# Editing an antibody Fv against cytochrome c

The starting design is an antibody Fv that sits across a helical face of cytochrome c from Burkholderiales.

Starting design: VH: EVQLVQSGAEVKKPGASVKVSCKASGYSSTNYIIHWVRQAPGQGLEWIGGIFPLLDFPYYRRKFQGRVTMTADTSTSTVYMELSSLRSEDTAVYYCARDKPRKRSGLSSIGYWGQGTLVTVSS VL: DVQVTQSPSSLSASVGDRVTITCRSSQSDDEFDIFVSYSWYLHKPGKAPQLLIYDASTRASGVPDRFSGSGSGTDFTLTISSLQPEDFATYYCLQSDPEPDTFGQGTKVEIK

Target: MRRHATALFAVLLVLAGHVMSAQFEVDSDLMRNIEDTTKSLDSNVSLKDAKSAAAEAKELATLFAQVEDFYARKGDATDAVGFSRKTHDLAEQVIKAVDAGDYDTASTTVIALARSCKSCHEVYKK

In silico complex, binder last:
């Protein structure tokens, strides 16, 4: 009983420490991951691979919600907040188009998403 | 065949605004980009920006950010470009052009071009 | 902003000549460039521009096969293999999508 209680307490401390130290950062590794995921999404929409396209668009939607929050909390980045929100919304629109089997709309929406990603990337470079 | 018909020529004073329309006729899908391009006298072509009408997503060249607004009315198949705080160097022929979006596409004559709208800015 | 520079600014040529126009981009290293593409346009006074080449080397519908495009990276070329009377015009390259679209300054092809 004491060993199990001690081990459980140590596990909880490690998880708490890990969560407190794991901070979302907008950095060059994230930007490369976003670029690679967007290229893969474009390919999977072109191939009409609904499962892969929806998963990648969902990943981008999640990332850009986090990017939006990062810039909103940083302050003095109204442009980046706006571009991140728009990119998130475009990623959600890709999911809806793919779910509806509308690959013409999905393809157009990925192109718009890519342009919005570029706009947000330009703020990051500052 | 899609034709793009632009509004007529405009004469404006410095500091005013101008709003140019671009109406598509014929069969038209909302799944396209409308680009805006201008040419000042004796100058080359200059891309101003574009809009995805289906997505209500305008995007602008940085030089024009803050002075240009692009909007779409998909019910009338019409796109608008408004340029504010006009200066004499904004005197140009303004073109709209329609393009089918693709991952490596620029402006395309397949998307058709409007006839151009002369905007003259003089005091 | 990306700079796109064409060369030459103008040239004089005769019908039947081979014409080569180059385009160079100031593309920055490690830019976030998802869908960068290059295209070529023909423009005559009083007329709307006409697309000739897109994706660096693909001819637009209805464009004669004397027009060809090539290049990669930051250097792109339009070639007219045998100049025709209707080809005397100003030619523009366009870089799309890393900074919203950017035209080169143009190349005027004049009759000799």
């Amino acid at each position: 009983m004491r060993r199990h209680a001690t081990a459980l307490f140590a596990v909880l401390l490690v998880l708490a420490g890990h969560v407190m130290s794991a901070q979302f950062e907008v950095d060059s590794d994230l930007m490369r991951n976003i670029e690679d995921t967007t290229k893969s999404l474009d390919s999977n929409v072109s191939l009409k691979d609904a499962k892969s396209a929806a998963a990648e668009a969902k990943e981008l939607a999640t990332l850009f919600a986090q990017v939006e929050d990062f810039y909103a909390r940083k302050g003095d980045a109204t442009d980046a907040v706006g571009f991140s929100r728009k990119t998130h919304d475009l990623a959600e629109q890709v999911i809806k188009a793919v779910d509806a089997g509308d690959y013409d709309t999905a393809s157009t929406t990925v192109i718009a998403l890519a342009r919005s990603c570029k706009s947000c990337h330009e703020v990051y470079k500052k | 065949e899609v034709q793009l018909v632009q509004s007529g020529a405009e004469v404006k004073k410095p500091g005013a605004s101008v709003k140019v329309s671009c109406k598509a006729s014929g069969y038209s899908s909302t799944n396209y980009i409308i680009h805006w391009v201008r040419q000042a006298p004796g100058q080359g072509l200059e891309w101003i920006g574009g809009i995805f009408p289906l997505l209500d997503f305008p995007y602008y060249r940085r030089k024009f950010q803050g002075r240009v607004t692009m909007t779409a009315d998909t019910s009338t198949s019409t796109v608008y470009m408004e340029l504010s705080s006009l200066r004499s160097e904004d005197t140009a022929v303004y073109y709209c052009a329609r393009d089918k979006p693709r991952k490596r596409s620029g402006l395309s004559s397949i998307g058709y071009w409007g006839q151009g709208t002369l905007v003259t800015v003089s005091s | 902003d990306v700079q796109v520079t064409q060369s030459p600014s103008s040239l004089s040529a005769s019908v039947g000549d081979r014409v080569t126009i180059t385009c160079r981009s100031s593309q920055s290293d490690d830019e976030f460039d998802i869908f960068v593409s290059y295209s070529w346009y023909l423009h005559k006074p009083g007329k709307a521009p006409q697309l000739l080449i897109y994706d660096a080397s693909t001819r637009a519908s209805g464009v004669p096969d004397r027009f060809s495009g090539s290049g990669s990276g930051t250097d792109f070329t339009l070639t007219i293999s045998s100049l025709q009377p209707e080809d005397f015009a100003t030619y523009y390259c366009l870089q799309s999508d890393p900074e919203p679209d950017t035209f080169g300054q143009g190349t005027k092809v004049e009759i000799k």

H: and L: mark the binder's heavy and light chains, numbered sequentially; unprefixed residues belong to the target. H:Phe52 and H:Phe57 lie around Ala112, L:Phe32 reaches Cys117 and His121, and L:Asp101 forms a salt bridge with Arg115.

Every structure and outcome here is computed, not measured in a laboratory. Each candidate is built from and compared with the template, the best design so far.

## H:p.Phe52Leu + H:p.Pro58Glu + H:p.Pro101Lys + L:p.Glu99Asp

Q: H:Phe52 covers Thr108, Ile111, Ala112 and Arg115, L:Glu99 grazes Lys118, and neither proline makes steady contact. Should we expect these edits to improve the binder?

A: No, expect a decline. L:Asp99 hydrogen-bonds to Ser119, but H:Leu52 retains only Thr108, suggesting that leucine cannot replace the broad ring.

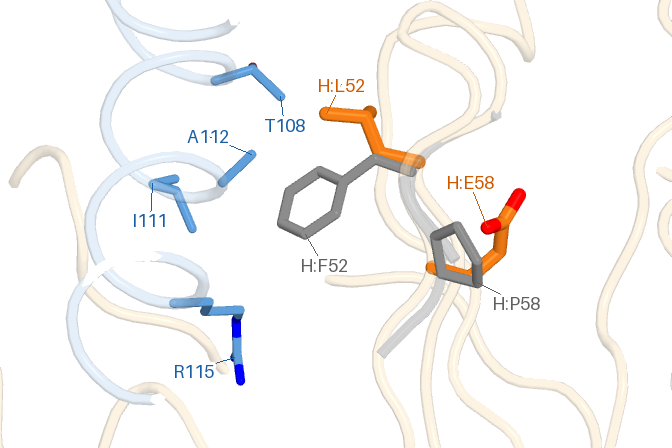
H:p.Phe52Leu + H:p.Pro58Glu with Thr108 and Arg115, showing old side chains in gray, new ones in orange and target residues in blue. Throughout, dashed lines are the polar contacts of just the one model drawn; the text counts only contacts that most of the models share.

## H:p.Arg104Lys + H:p.Leu107Met + L:p.Glu99Asp

Q: Of these positions, only L:Glu99 brushes the target, at Lys118. Is predicted binding better or worse afterward?

A: Better, and this becomes the template. H:Met107 lies against Ile111 and Arg115, L:Asp99 meets Lys118, and H:Lys104 grazes Ser46. Flexible methionine may reach surface that branched leucine misses, though its contribution is not isolated.

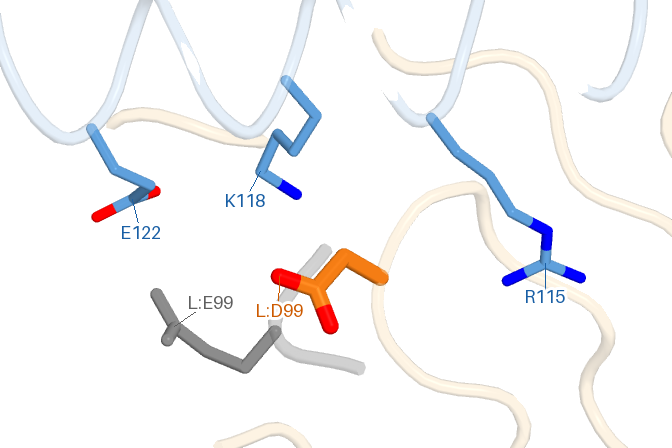
L:p.Glu99Asp with Arg115, Lys118 and Glu122.

## H:p.Asn31Ser + H:p.Ser108Gly + L:p.Glu31Asp

Q: H:Asn31 hydrogen-bonds to Thr105 and Thr108, H:Ser108 skims Ile111, and L:Glu31 skims Lys125. How do the edits affect the bound state?

A: It is predicted to be essentially unaltered, so the template stays. H:Ser31 preserves both bonds. L:Asp31 bonds to His121 but approaches the like-charged Glu35, effects that may cancel.

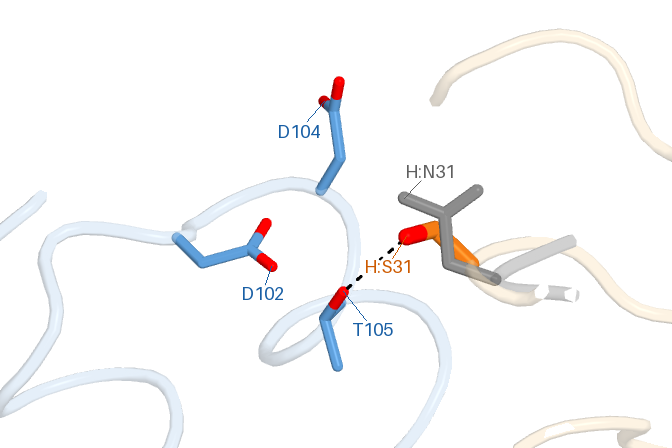
H:p.Asn31Ser with Asp104 and Thr105.

## H:p.Phe52Leu + H:p.Ser108Gly

Q: H:Phe52 rests on Thr108 and Thr109, while H:Ser108 brushes Ile111. Does this candidate hold on any differently?

A: Yes, it is predicted to lose hold. H:Leu52 meets Ala112 instead, and the salt bridge from L:Asp97 to Lys118 disappears. The glycine edit also occurs in the preceding neutral candidate, making the lost ring the likelier cause.

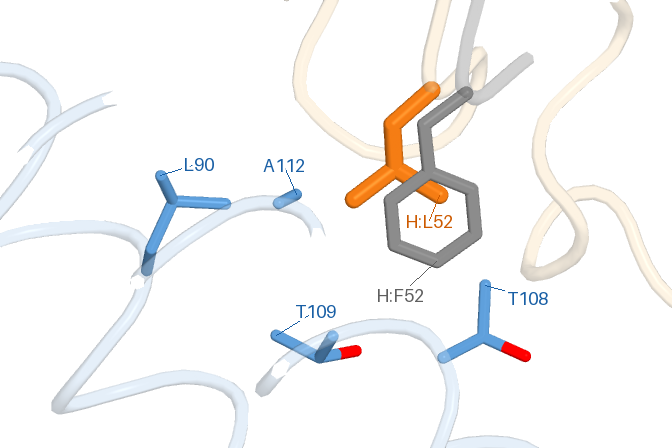
H:p.Phe52Leu with Thr108, Thr109 and Ala112.

## H:p.Ser105Gly + H:p.Ile110Leu + L:p.Asp33Ser

Q: H:Ser105 touches Asp42, H:Ile110 has no steady partner, and L:Asp33 sits near Glu35. Should we expect improvement?

A: No, a decline is expected. L:Ser33 removes a like-charge pairing, but H:Gly105 only grazes Asp42 and Ser46. Glycine may leave the loop too loose.

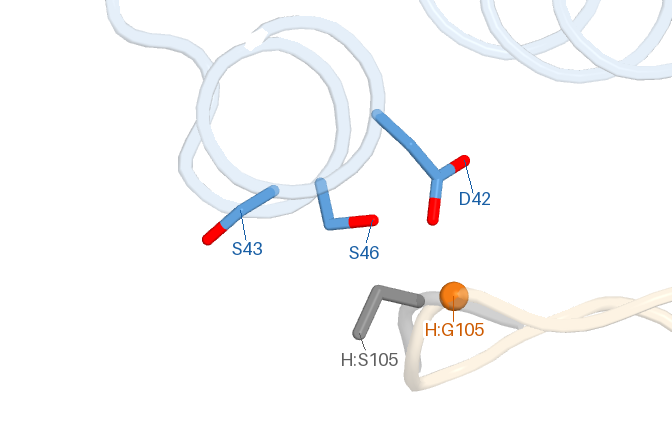
H:p.Ser105Gly with Asp42 and Ser46.

## H:p.Leu54Asp + H:p.Phe57Tyr + H:p.Arg102Ser + H:p.Ser105Phe

Q: H:Leu54 skims Thr105, and H:Phe57 spans Lys86, Leu90, Ala112 and Ser116. H:Arg102 bonds to Ser107, leans on Ile111 and pairs with Asp42, which H:Ser105 also touches. Do the edits leave predicted binding better or worse?

A: Far worse. H:Tyr57 adds a hydrogen bond to Ser116 and H:Phe105 keeps Asp42, but H:Asp54 and H:Ser102 have no steady partners. Losing arginine's reach and charge probably costs most.

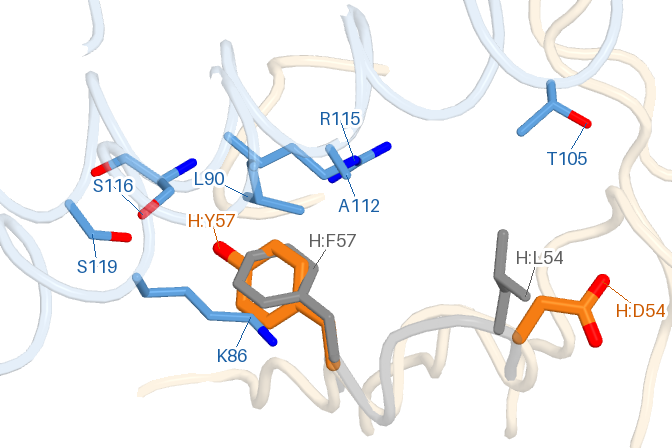
H:p.Phe57Tyr + H:p.Leu54Asp with Leu90, Thr105 and Ser116.

## H:p.Asn31Ser + H:p.Leu55Thr + H:p.Ser105Thr

Q: H:Asn31 bonds to Thr105 and Thr108, H:Leu55 touches Gln93, and H:Ser105 touches Asp42. What happens to the bound state?

A: Its predicted stability is about equal, and the template stays. H:Ser31 and H:Thr105 keep their partners. H:Thr55 moves to Leu90 while H:Leu54 takes over Gln93, plausibly an even trade.

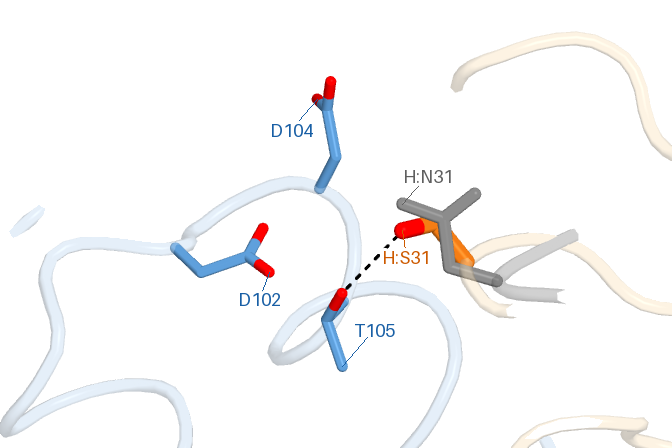
H:p.Asn31Ser with Asp102, Asp104 and Thr105.

## H:p.Phe52Asp + H:p.Ser105Gly + L:p.Asp33Asn

Q: H:Phe52 covers Thr108 and Thr109, H:Ser105 meets Asp42, and L:Asp33 neighbors Glu35. Does swapping them change the hold?

A: Yes, the modelled hold is much weaker. All three replacements make only glancing contact. A short, charged aspartate probably suits the ring's site poorly, since burying it means shedding water.

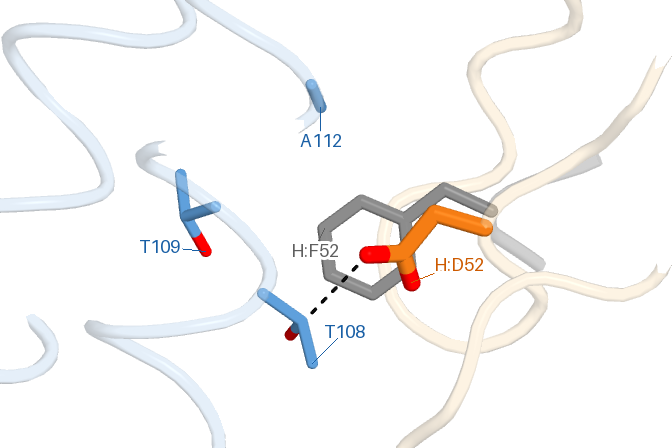
H:p.Phe52Asp with Thr108 and Thr109.

## H:p.Phe57Tyr + H:p.Gly106Arg + L:p.Glu31Trp

Q: H:Phe57 reaches from Lys86 to Ser116, H:Gly106 bonds to Asp42 through its backbone, and L:Glu31 grazes Lys125. Should the binder improve?

A: No, expect a decline. L:Trp31 nestles widely among residues including Met31, Ile34 and His121, but H:Tyr57 loses Ser116 and H:Arg106 loses the Asp42 bond. That bond may depend on glycine's small size and backbone freedom.

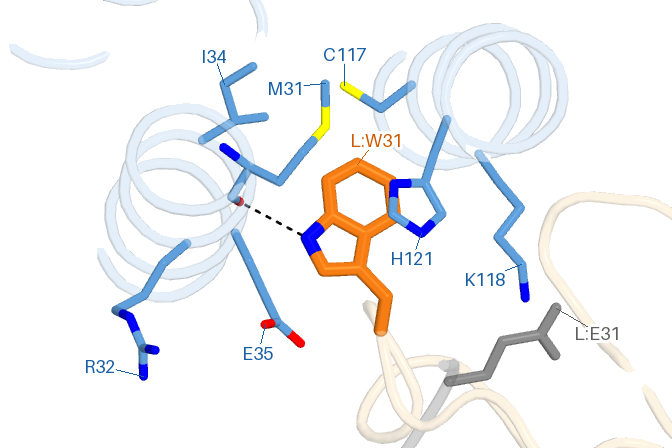
L:p.Glu31Trp with Met31, Ile34 and His121.

## H:p.Phe52Ser + H:p.Phe57Tyr

Q: H:Phe52 lies on Thr108 and Thr109, and H:Phe57 on Lys86, Leu90, Ala112 and Ser116. Is this candidate's predicted binding better or worse?

A: Far worse. H:Ser52 scarcely reaches Thr108, and H:Tyr57 lets go of Leu90 and Ser116. Thinner packing across this patch is the likely reason.

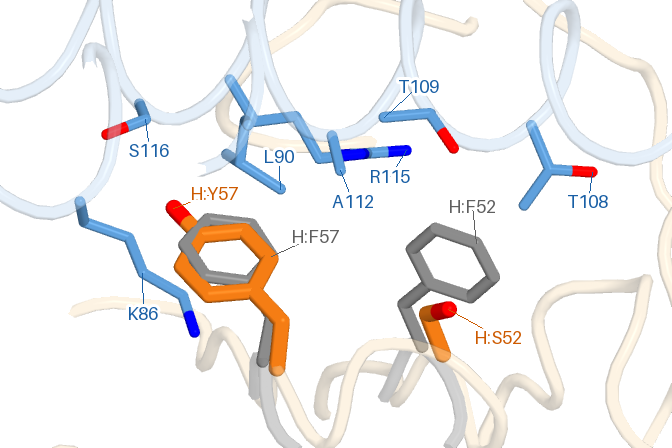
H:p.Phe52Ser + H:p.Phe57Tyr with Leu90, Thr108 and Ser116.

## H:p.Phe52Leu + L:p.Glu31Asp

Q: H:Phe52 contacts Thr108 and Thr109, while L:Glu31 brushes Lys125. What is the impact on the bound state?

A: It is predicted to be destabilised. H:Leu52 merely skims the threonines and Ala112, and L:Asp31 skims Glu35 and His121. Again, leucine seems a poor substitute for a flat ring.

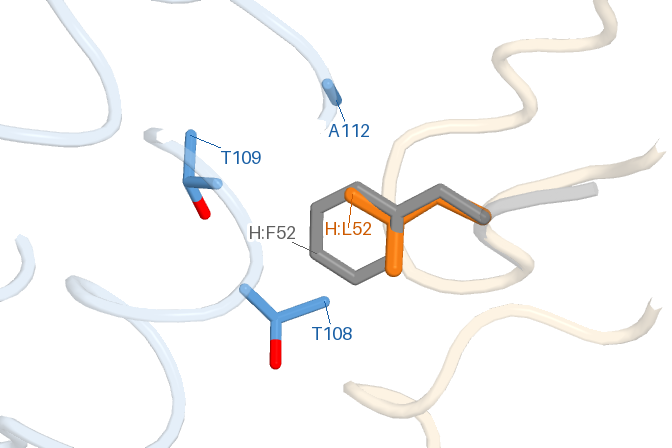
H:p.Phe52Leu with Thr108, Thr109 and Ala112.

## H:p.Phe57Trp + H:p.Gly106Lys

Q: H:Phe57 touches Lys86, Leu90, Ala112 and Ser116, and H:Gly106 bonds to Asp42. Do larger residues change the hold?

A: Yes, the predicted hold falls sharply. H:Trp57 keeps only Lys86, and H:Lys106 loses the backbone bond, as arginine does. Either site may lack room for the bulk.

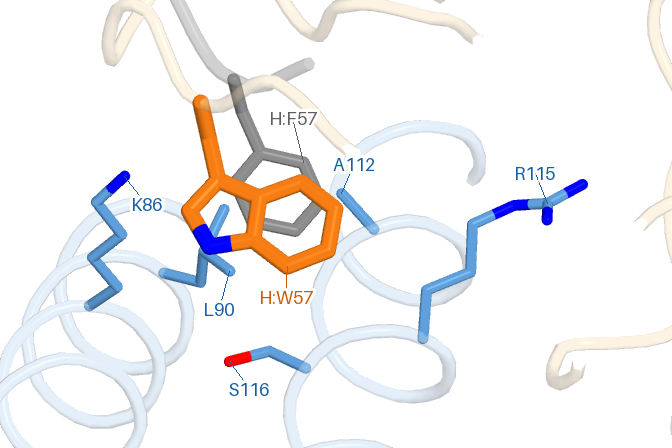
H:p.Phe57Trp with Lys86, Leu90 and Ala112.

## H:p.Pro101Lys + L:p.Glu31Asp + L:p.Phe32Met + L:p.Phe35Leu

Q: In this template, H:Pro101 and L:Phe32 lack steady contacts, L:Glu31 grazes Lys125, and L:Phe35 covers Thr38, Asp42 and Ala114. Should we expect improvement?

A: Yes, improvement is expected, and this becomes the template. H:Lys101 forms a salt bridge with Asp104, as does L:Asp31 with Lys125. L:Met32 settles among Ile34, Glu35, Cys117, Lys118 and His121, while L:Leu35 keeps Asp42 and Ala114. Charge pairing and methionine's pliability may both help, though each charged replacement also appears in a poorer candidate.

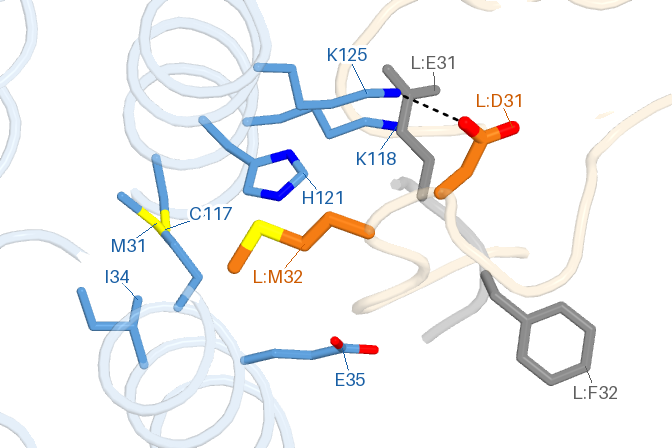
L:p.Phe32Met + L:p.Glu31Asp with Lys118, His121 and Lys125, the old binder laid onto the new pose.

## H:p.Ser108Thr + L:p.Leu35Ile + L:p.Pro98Leu

Q: H:Ser108 skims Ile111, L:Leu35 meets Asp42 and Ala114, and L:Pro98 lies against Ala114, Arg115 and Lys118. Is predicted binding better or worse with these edits?

A: Far worse. H:Thr108 still skims Ile111, but L:Ile35 loses Ala114, and L:Leu98 lacks proline's backbone hydrogen bond to Arg115. Proline's rigidity may position that loop.

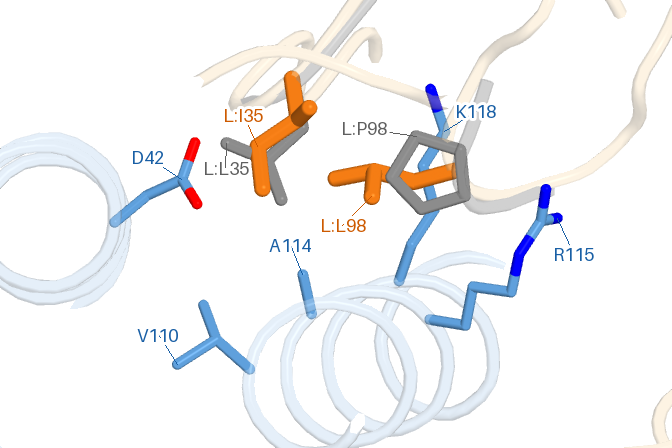
L:p.Pro98Leu + L:p.Leu35Ile with Asp42, Ala114 and Arg115.

## H:p.Asn31Gln + H:p.Lys104Ser + H:p.Ser105His + H:p.Ser108Gly

Q: H:Asn31 bonds to Thr105, H:Lys104 has no steady partner, H:Ser105 touches Asp42, and H:Ser108 grazes Ile111. How does the bound state respond?

A: It is predicted to be strongly destabilised. Yet H:Gln31 keeps its bond, H:His105 adds Ser43, and H:Gly108 loses only a faint touch. The contacts do not explain so large a decline.

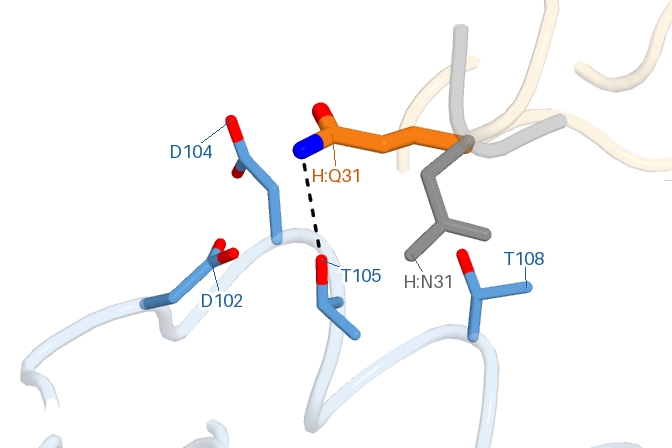
H:p.Asn31Gln with Thr105 and Thr108.

## H:p.Ile33Phe + L:p.Val36Ile

Q: H:Ile33 rests on Thr108 and Ile111, while L:Val36 makes no steady contact. Does this candidate hold on differently?

A: Yes, it is predicted to hold on better, and both edits are kept. H:Phe33 lies against Arg115, H:Tyr32 takes up Thr108, and H:Phe52 shifts toward Leu90 and Thr109. An aromatic face beside arginine may be favorable, though L:Ile36, still without a partner, could help indirectly.

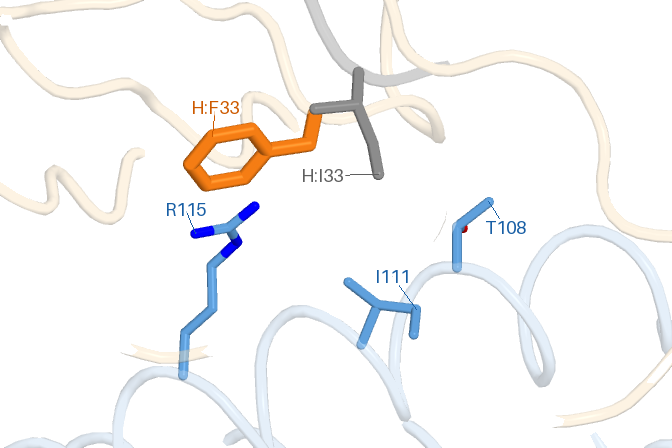
H:p.Ile33Phe with Thr108, Ile111 and Arg115.

## What this target wants

This last candidate is the best overall, predicted to be far better than the start. It carries H:p.Ile33Phe + H:p.Pro101Lys + H:p.Arg104Lys + H:p.Leu107Met + L:p.Glu31Asp + L:p.Phe32Met + L:p.Phe35Leu + L:p.Val36Ile + L:p.Glu99Asp.

Final design: VH: EVQLVQSGAEVKKPGASVKVSCKASGYSSTNYFIHWVRQAPGQGLEWIGGIFPLLDFPYYRRKFQGRVTMTADTSTSTVYMELSSLRSEDTAVYYCARDKKRKKSGMSSIGYWGQGTLVTVSS VL: DVQVTQSPSSLSASVGDRVTITCRSSQSDDDMDILISYSWYLHKPGKAPQLLIYDASTRASGVPDRFSGSGSGTDFTLTISSLQPEDFATYYCLQSDPDPDTFGQGTKVEIK

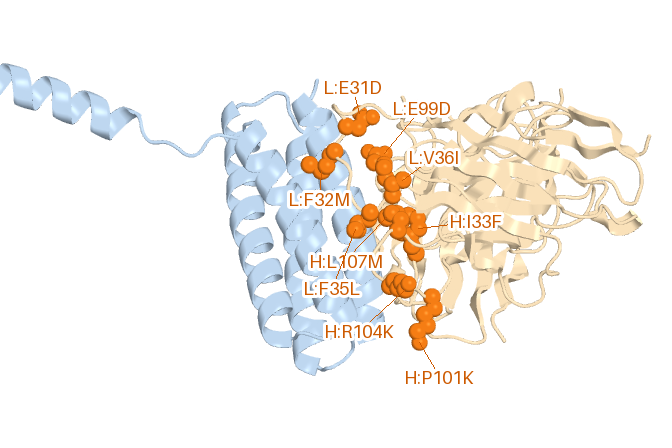
The final complex, with the target pale blue, the binder pale orange and changed side chains as orange spheres.

No edit is tested alone, so individual preferences are inferences. The predictions favor phenylalanine at H:52 and H:57 around Leu90, and at H:33 beside Arg115. They favor flexible, nonpolar methionine at H:107 against Ile111 and at L:32 against His121. They also favor matched charges: H:Lys101 with Asp104, H:Arg102 with Asp42, and light-chain aspartates with Arg115, Lys118 and Lys125.

Small residues appear to suit the loop beside Asp42: serine or threonine at H:105, and glycine at H:106. The predictions argue against shrinking H:Phe52, enlarging H:Phe57 or H:Gly106, and replacing H:Arg102 or L:Pro98.